# Designing a minibinder for a nuclear transport factor 2 family protein

The target is a nuclear transport factor 2 family protein from Vulcaniibacterium thermophilum.

Target sequence: MEADAWSLEQALWTGGVETYERTLAPRALTVVPAERGLLDRAATMDAIRSAPRWSRVEMLERRDMRPRADIIVLAYRAEATREDGDAYRAWCSSVYVRERDGWRLALHQQTPLPKP

Starting binder sequence: GLTDKEVEEVVKEVDKEYKKTGSRTIKVPVKEVLSAVEFFFISKLLKKKVLKGKEFKLSQKKGKLVVKIIPN

In silico complex, binder last:
């Protein structure tokens, strides 16, 4: 059974290099809230290799739409935590494109929220 | 997120603490919750400037960046 885009999205928050390798589209882009925050696929993979992953994520206020049959857009509010850490909160969007062996992430963007 | 200057300052604090203690576990204050890209840039500068030739892992706990040097 093919994994849906929401399941793939959740797995990317907690997953490591293997998860990213099988989920990222060949020309995937990642946009994150950092001074040098536009990452191509290789830079995204490098970042994942270097970082501890989130131990938990909640995806709230979810919306999705399919502008075409082979494209799905996700929007949601993420609340992600690491062990002993404060929550990271961000509005997120992702675009998945349909490829022959499943959905692949083409674009992911995070807009951080201030701490409550 | 951290600016490039703030990333450089974190790396300088790791260098200072490492030189002071000689410990294979280095902890420095970082209040911002770090994203993967910030870990990447910190790691890259540490490899280049402070921990050349060493393997290490980064984590963040209780408002601190934790650097664990892996013995060979």

Every structure and outcome here is computed, and none comes from a binding measurement.

## 1. What does methionine do at binder position 41?

Phe41Met is predicted to be neutral, so the starting design remains the reference, the best design so far. In the binder's second helix, Phe41 rests against target Arg36, and methionine keeps that contact while binder Glu38 picks up target Ala34. A long, flexible side chain can apparently stand in for the ring here.

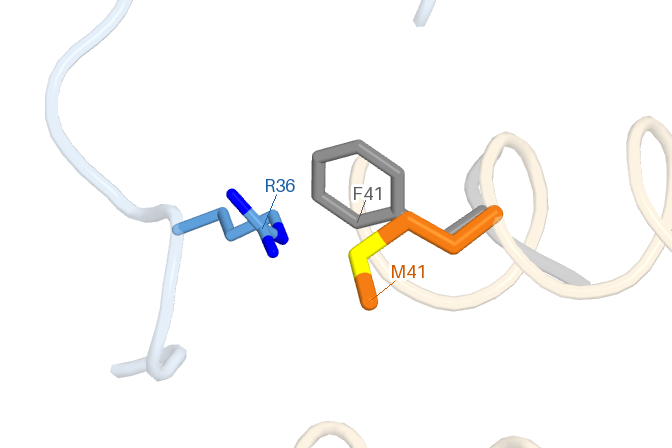
Phe41Met beside target Arg36, with the old side chain in gray, the new one in orange and target residues in blue. In every panel, a dashed line is a polar contact in that particular model; some don't hold up in repeat predictions, and the text doesn't count them.

## 2. How does a hydroxyl on the ring at position 40 fare?

Phe40Tyr comes out ahead in the prediction and joins the reference. Phe40, also in the second helix, lies against target Asp46, Ala47 and Ser50, and tyrosine keeps only Asp46 and Ala47. A ring with a polar tip may suit this partly polar target helix, though no new hydrogen bond appears to support that idea.

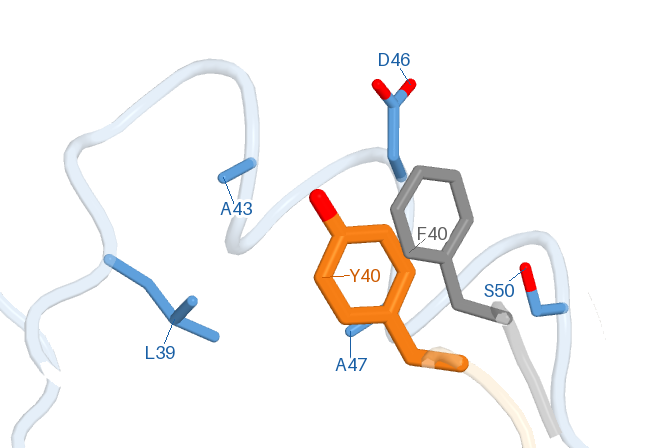
Phe40Tyr with target Leu39, Ala43, Asp46, Ala47 and Ser50.

## 3. Does the arginine at position 24 matter?

Arg24Ser leaves the ranking essentially unchanged and is not kept. Neither side chain in this binder loop holds a lasting contact with the target, which fits the indifference to losing both length and charge.

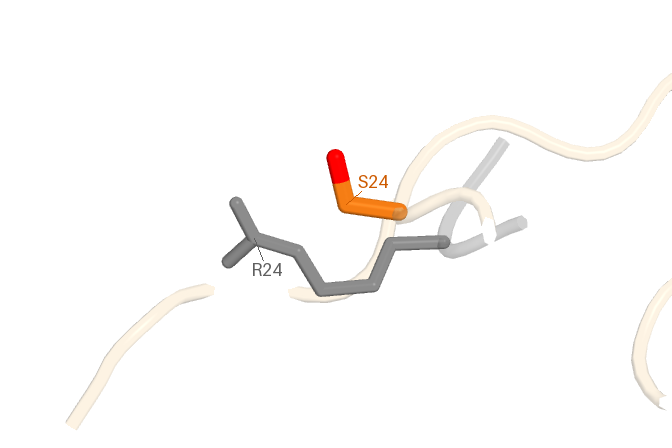
Arg24Ser, with no target residue close enough to draw.

## 4. What happens with a longer acid at position 4?

Asp4Glu is predicted to be neutral, and the reference keeps aspartate. In the binder's first helix, Asp4 leans on target Glu35 despite their shared negative charge. Glutamate gives up the close fit but still has its charge nearby, at no apparent cost in this design.

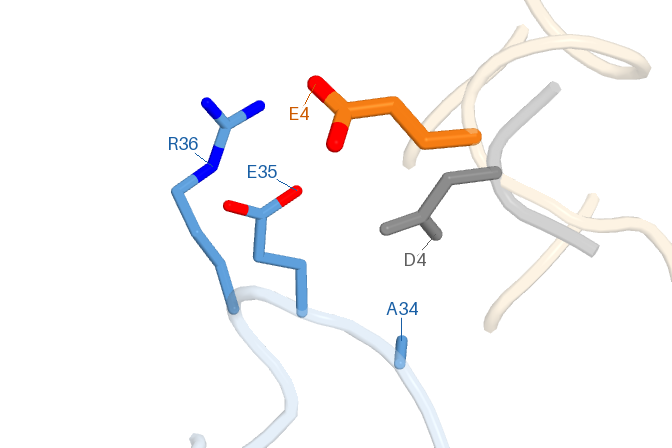
Asp4Glu near target Ala34, Glu35 and Arg36.

## 5. How does leucine compare with phenylalanine at position 41?

Phe41Leu ranks worse, so phenylalanine stays. The ring reaches target Arg36, whereas leucine makes no steady contact with the target. Since methionine was tolerated, the likely requirement is enough reach to lie along the arginine, which the shorter, branched leucine provides less readily.

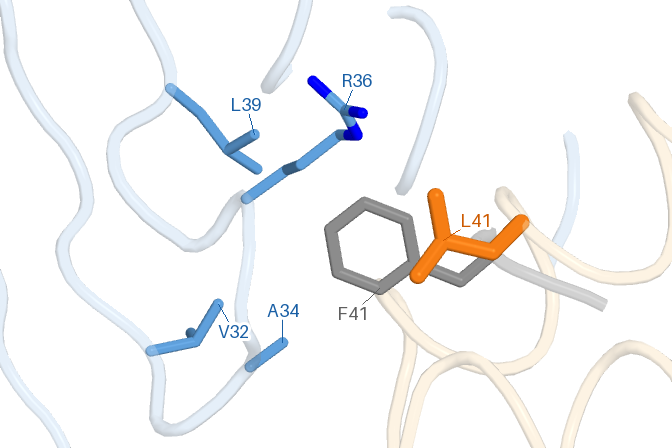
Phe41Leu with target Val32, Ala34, Arg36 and Leu39.

## 6. What follows from enlarging the side chain at position 37?

With Val37Leu the modelled interface deteriorates, and the substitution is dropped. Val37 sits in the second helix against target Val32, while the leucine variant cannot be placed on the target with confidence. Both residues are hydrophobic, so size or shape is the probable problem, though there are no reliable new contacts to check.

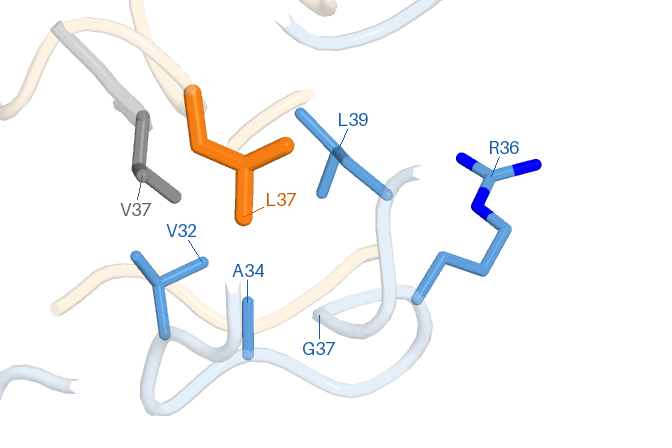
Val37Leu among target Val32, Ala34, Arg36, Gly37 and Leu39.

## 7. What does a negative charge do at position 34?

Leu34Glu falls far behind in the prediction and is discarded. Leu34, in the loop before the binder's second helix, makes a backbone hydrogen bond to target Arg82. With glutamate, the binding mode becomes uncertain. A backbone bond needs no particular side chain, so leucine may be holding the loop in shape, or a charge may be unwelcome near target Pro33 and Tyr88.

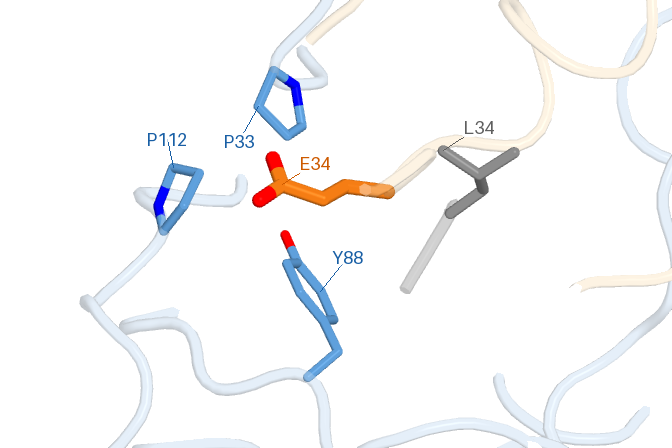
Leu34Glu near target Pro33, Tyr88 and Pro112.

## 8. What comes of lysines at positions 8 and 71?

Glu8Lys + Pro71Lys is predicted to be beneficial, and both substitutions enter the reference. Position 8 is in the binder's first helix and position 71 in its third strand, and neither engages the target steadily before or after. The contacts therefore leave the gain unexplained. Added positive charge or an effect on the binder's fold could contribute, and neither lysine can be credited alone.

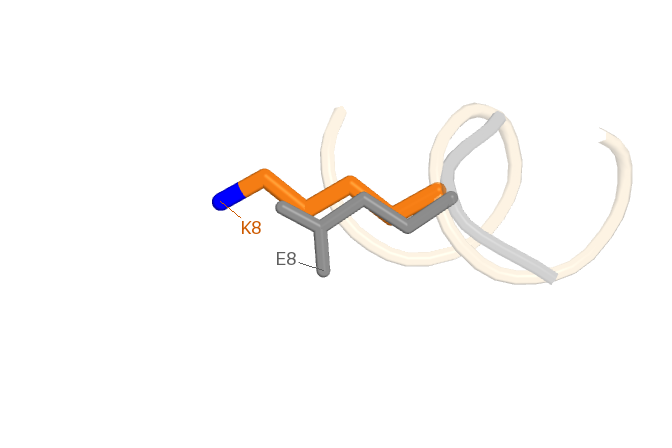
Glu8Lys, with no target residue within drawing range.

## 9. How does leucine fare at position 39?

Phe39Leu is predicted to diminish binding sharply, and the reference is unchanged. From the second helix, Phe39 covers target Ala51 and Pro52, while leucine reaches only Pro52. Binder Tyr40 also loses target Leu39, and a salt bridge gained between binder Asp4 and target Arg36 does not rescue the variant. A broad, flat ring seems better suited to this nonpolar patch.

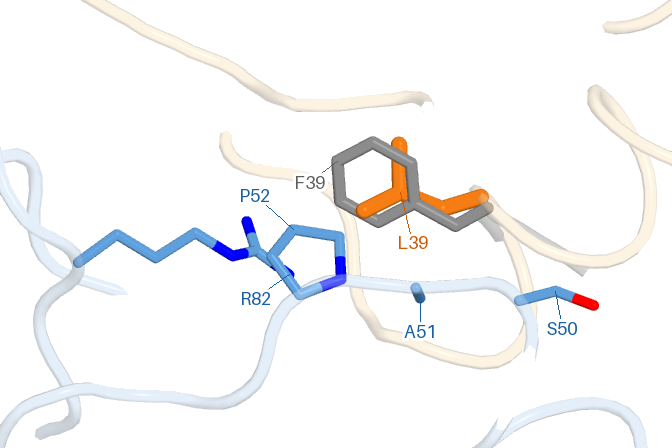
Phe39Leu facing target Ser50, Ala51, Pro52 and Arg82.

## 10. What if position 60 has no side chain?

Gln60Gly ranks far worse and is not carried forward. Gln60, in the binder's second strand, only grazes target Arg82, and glycine is just as loosely associated with target Asp84 and Asp86. Elsewhere, binder Asp4 gains the salt bridge to target Arg36, but binder Val33 and Ser35 both lose target Tyr88. Glutamine may help position the neighboring structure, a role that flexible glycine would fill poorly.

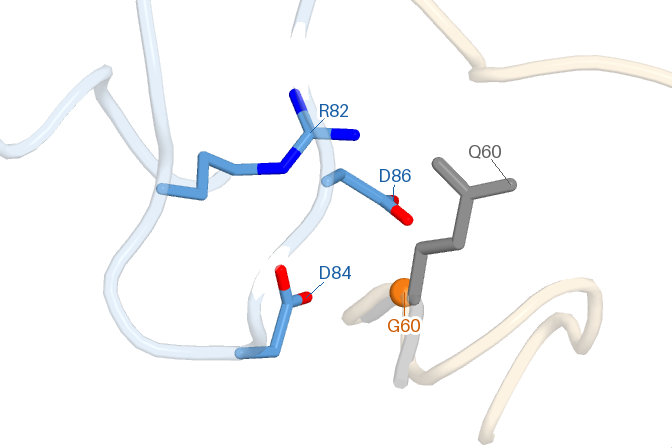
Gln60Gly near target Arg82, Asp84 and Asp86.

## 11. How do valine at position 4 and tyrosine at position 58 work together?

Asp4Val + Leu58Tyr comes out behind in the prediction, so neither is kept. Valine removes the like-charge pairing with target Glu35, but also the hydrogen bond to its backbone and the contact with target Ala34. In the second strand, tyrosine settles against target Ser50 and Pro52, where leucine only brushed Pro52, and binder Gln60 gains a hydrogen bond to target Arg82. Losing the aspartate's bond may outweigh these additions, but the two effects cannot be separated.

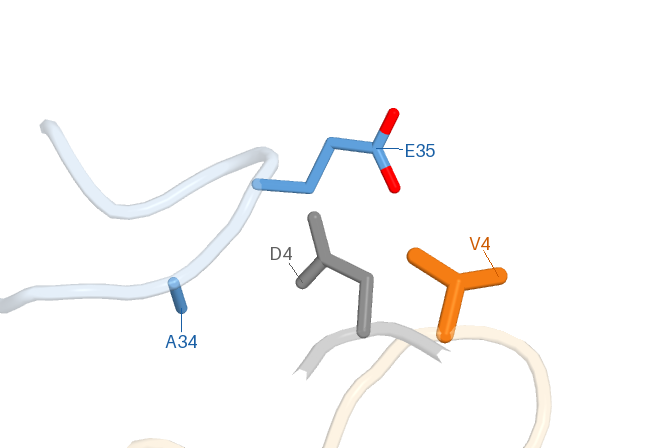
Asp4Val beside target Ala34 and Glu35.

## 12. What about leucines at both 36 and 41?

Ala36Leu + Phe41Leu is predicted to be strongly deleterious, and both are dropped. In the second helix, Leu36 presses against target Ala47 and Ile48, which alanine only skimmed. Leu41 touches target Arg36 this time but lacks the ring's contact with target Ala34. Binder Asp4 also loses its bond to the target Glu35 backbone. Leu36 might crowd the interface, but Phe41Leu was unfavorable by itself, so the blame is uncertain.

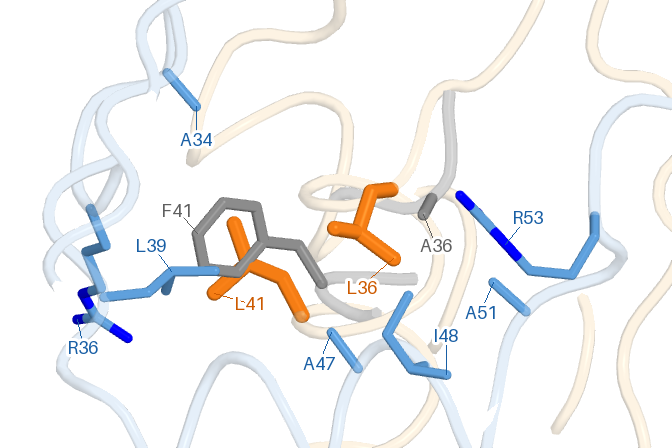
Ala36Leu + Phe41Leu with target Ala34, Arg36, Leu39, Ala47, Ile48, Ala51 and Arg53.

## 13. What does a hydrophobic side chain do at position 35?

With Ser35Leu the modelled interface improves, and this variant becomes the reference. Serine in this binder loop touches target Tyr88, while leucine spans both Tyr88 and Pro33, rings that plausibly suit a nonpolar partner. Binder Asp4 gains the salt bridge to target Arg36 and binder Ala36 meets target Ala47, although binder Val33 loses target Tyr88 and binder Val37 loses target Val32.

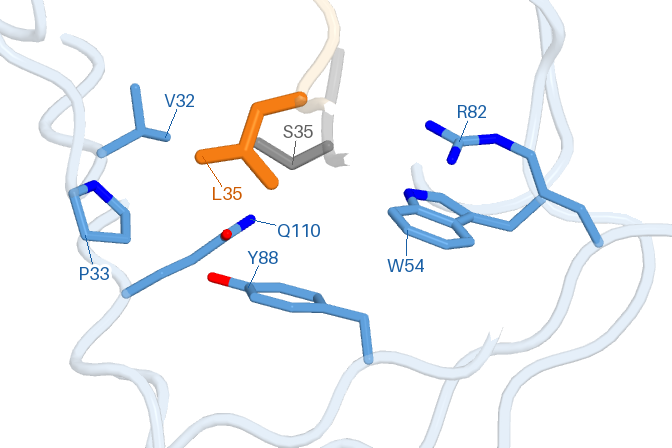
Ser35Leu among target Val32, Pro33, Trp54, Arg82, Tyr88 and Gln110.

## 14. Does the length of the acid at position 55 matter?

Glu55Asp ranks better and is carried forward. Neither residue at this position in the second strand has a stable target contact. Elsewhere, binder Lys62 gains a backbone hydrogen bond to target Asp84, while binder Glu38 loses target Ala34 and binder Phe39 loses target Arg82. The benefit is presumably indirect, and these contacts do not establish its cause.

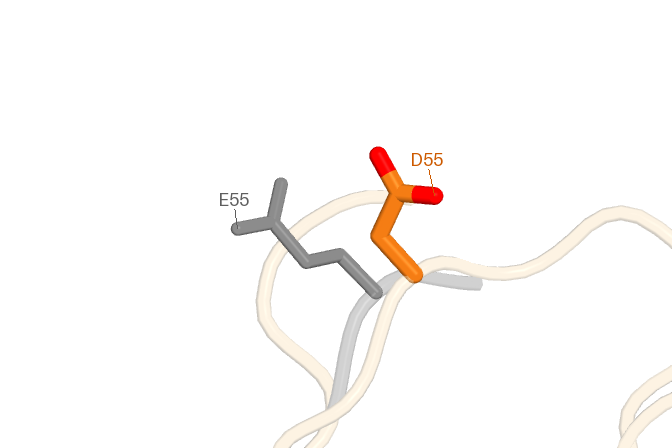
Glu55Asp, with no target residue near enough to show.

## 15. How do isoleucine at position 35 and phenylalanine at position 60 fare?

Leu35Ile + Gln60Phe lands far behind in the prediction, leaving the reference as it is. Isoleucine keeps target Pro33 and Tyr88 and adds Val32. Phenylalanine retains glutamine's glancing contacts with target Pro52 and Arg82 but loses those with Asp84 and Asp86. Given the glycine result, replacing Gln60 is a reasonable suspect, though isoleucine's different branching could also contribute.

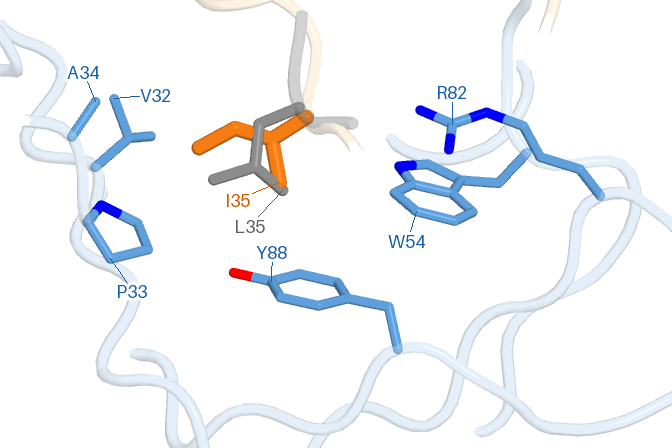
Leu35Ile with target Val32, Pro33, Ala34, Trp54, Arg82 and Tyr88.

## 16. What does glutamate at position 4 do in the current reference?

Asp4Glu is predicted to be deleterious here, so aspartate stays. Both acids make a backbone hydrogen bond to target Glu35 and a salt bridge to target Arg36, but only aspartate also nestles against those residues. The same substitution was neutral earlier, when the reference lacked the salt bridge. The extra length seems to matter once this site is more closely engaged.

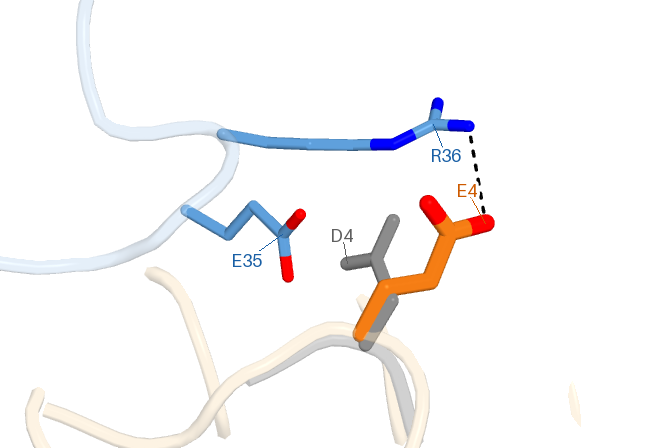
Asp4Glu next to target Glu35 and Arg36.

## 17. What does histidine bring to position 60?

Gln60His ranks far worse and is set aside. Histidine contacts target Asp86 and hydrogen-bonds to it, where glutamine only brushed Pro52, Arg82, Asp84 and Asp86. However, the backbone bonds from binder Gly1 to target Pro33 and from binder Lys62 to target Asp84 disappear. As with glycine, replacing glutamine appears to disturb the fit elsewhere, and a new local bond does not compensate.

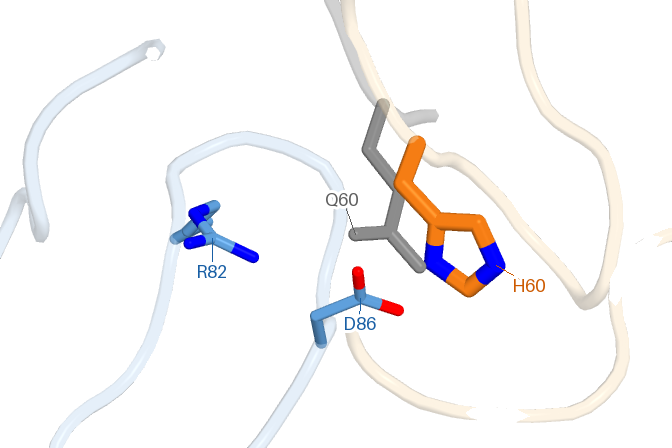
Gln60His beside target Arg82 and Asp86.

## 18. What results from lysine at position 17 with leucine at position 41?

Glu17Lys + Phe41Leu is predicted to diminish binding greatly, and neither is adopted. Position 17, in the first helix, has no steady target contact with either charge. Leu41 loses the ring's contact with target Arg36, the binder shifts on the target, and the salt bridge from binder Asp4 to Arg36 breaks. This fits the earlier Phe41Leu results, though the lysine's share is unknown.

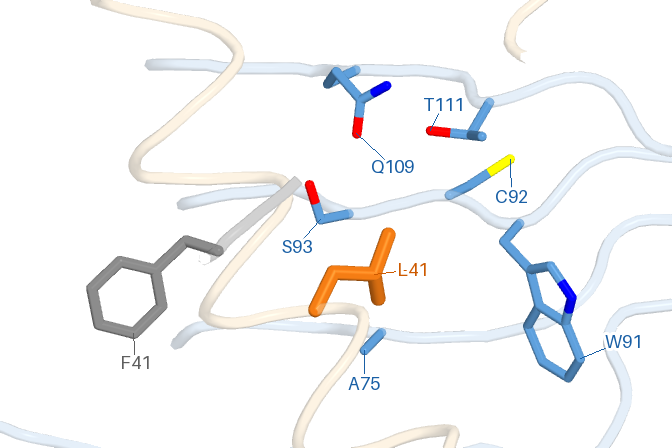
Phe41Leu with the old binder laid onto the new pose, near target Ala75, Trp91, Cys92, Ser93, Gln109 and Thr111.

## What does this target want from a binder?

The best design is variant 14, carrying Glu8Lys + Ser35Leu + Phe40Tyr + Glu55Asp + Pro71Lys. It ranks far better than the start, and its predicted interface is confident.

Final binder sequence: GLTDKEVKEVVKEVDKEYKKTGSRTIKVPVKEVLLAVEFYFISKLLKKKVLKGKDFKLSQKKGKLVVKIIKN

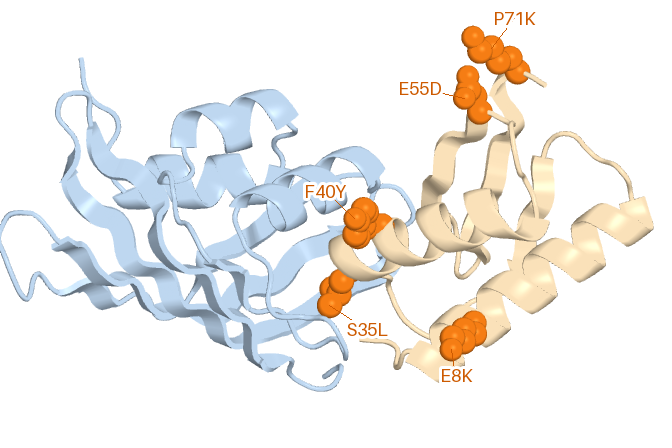
The final complex, with the target in pale blue, the binder in pale orange and the side chains that differ from the start as orange spheres.

The predictions favor a largely hydrophobic core of contacts from binder positions 33 to 41. In the loop, Val33 meets target Trp54, Arg82 and Asp86, Leu34 bonds through its backbone to target Arg82, and Leu35 covers target Pro33 and Tyr88. In the helix, the favored arrangement has small Ala36 against target Ala47 and compact Val37 against target Val32 and Leu39. It also has aromatic Phe39 over target Ser50, Ala51 and Pro52, Tyr40 on target Asp46 and Ala47, and phenylalanine along target Arg36 at position 41, where methionine was also tolerated.

Around that core, the models prefer a short acid at binder position 4 to pair with target Arg36, and glutamine at 60. Backbone hydrogen bonds join binder Gly1, Lys62 and Gly63 to target Pro33, Asp84 and Asp86, respectively. The Lys8 and Lys71 pair and Asp55 are favored too, without steady target contacts.

The predictions argue against glutamate at binder position 34, leucine at 37, 39 or 41, and glycine or histidine at 60. They also advise against judging a substitution by its new contacts alone, since several variants gain a bond and still rank far worse.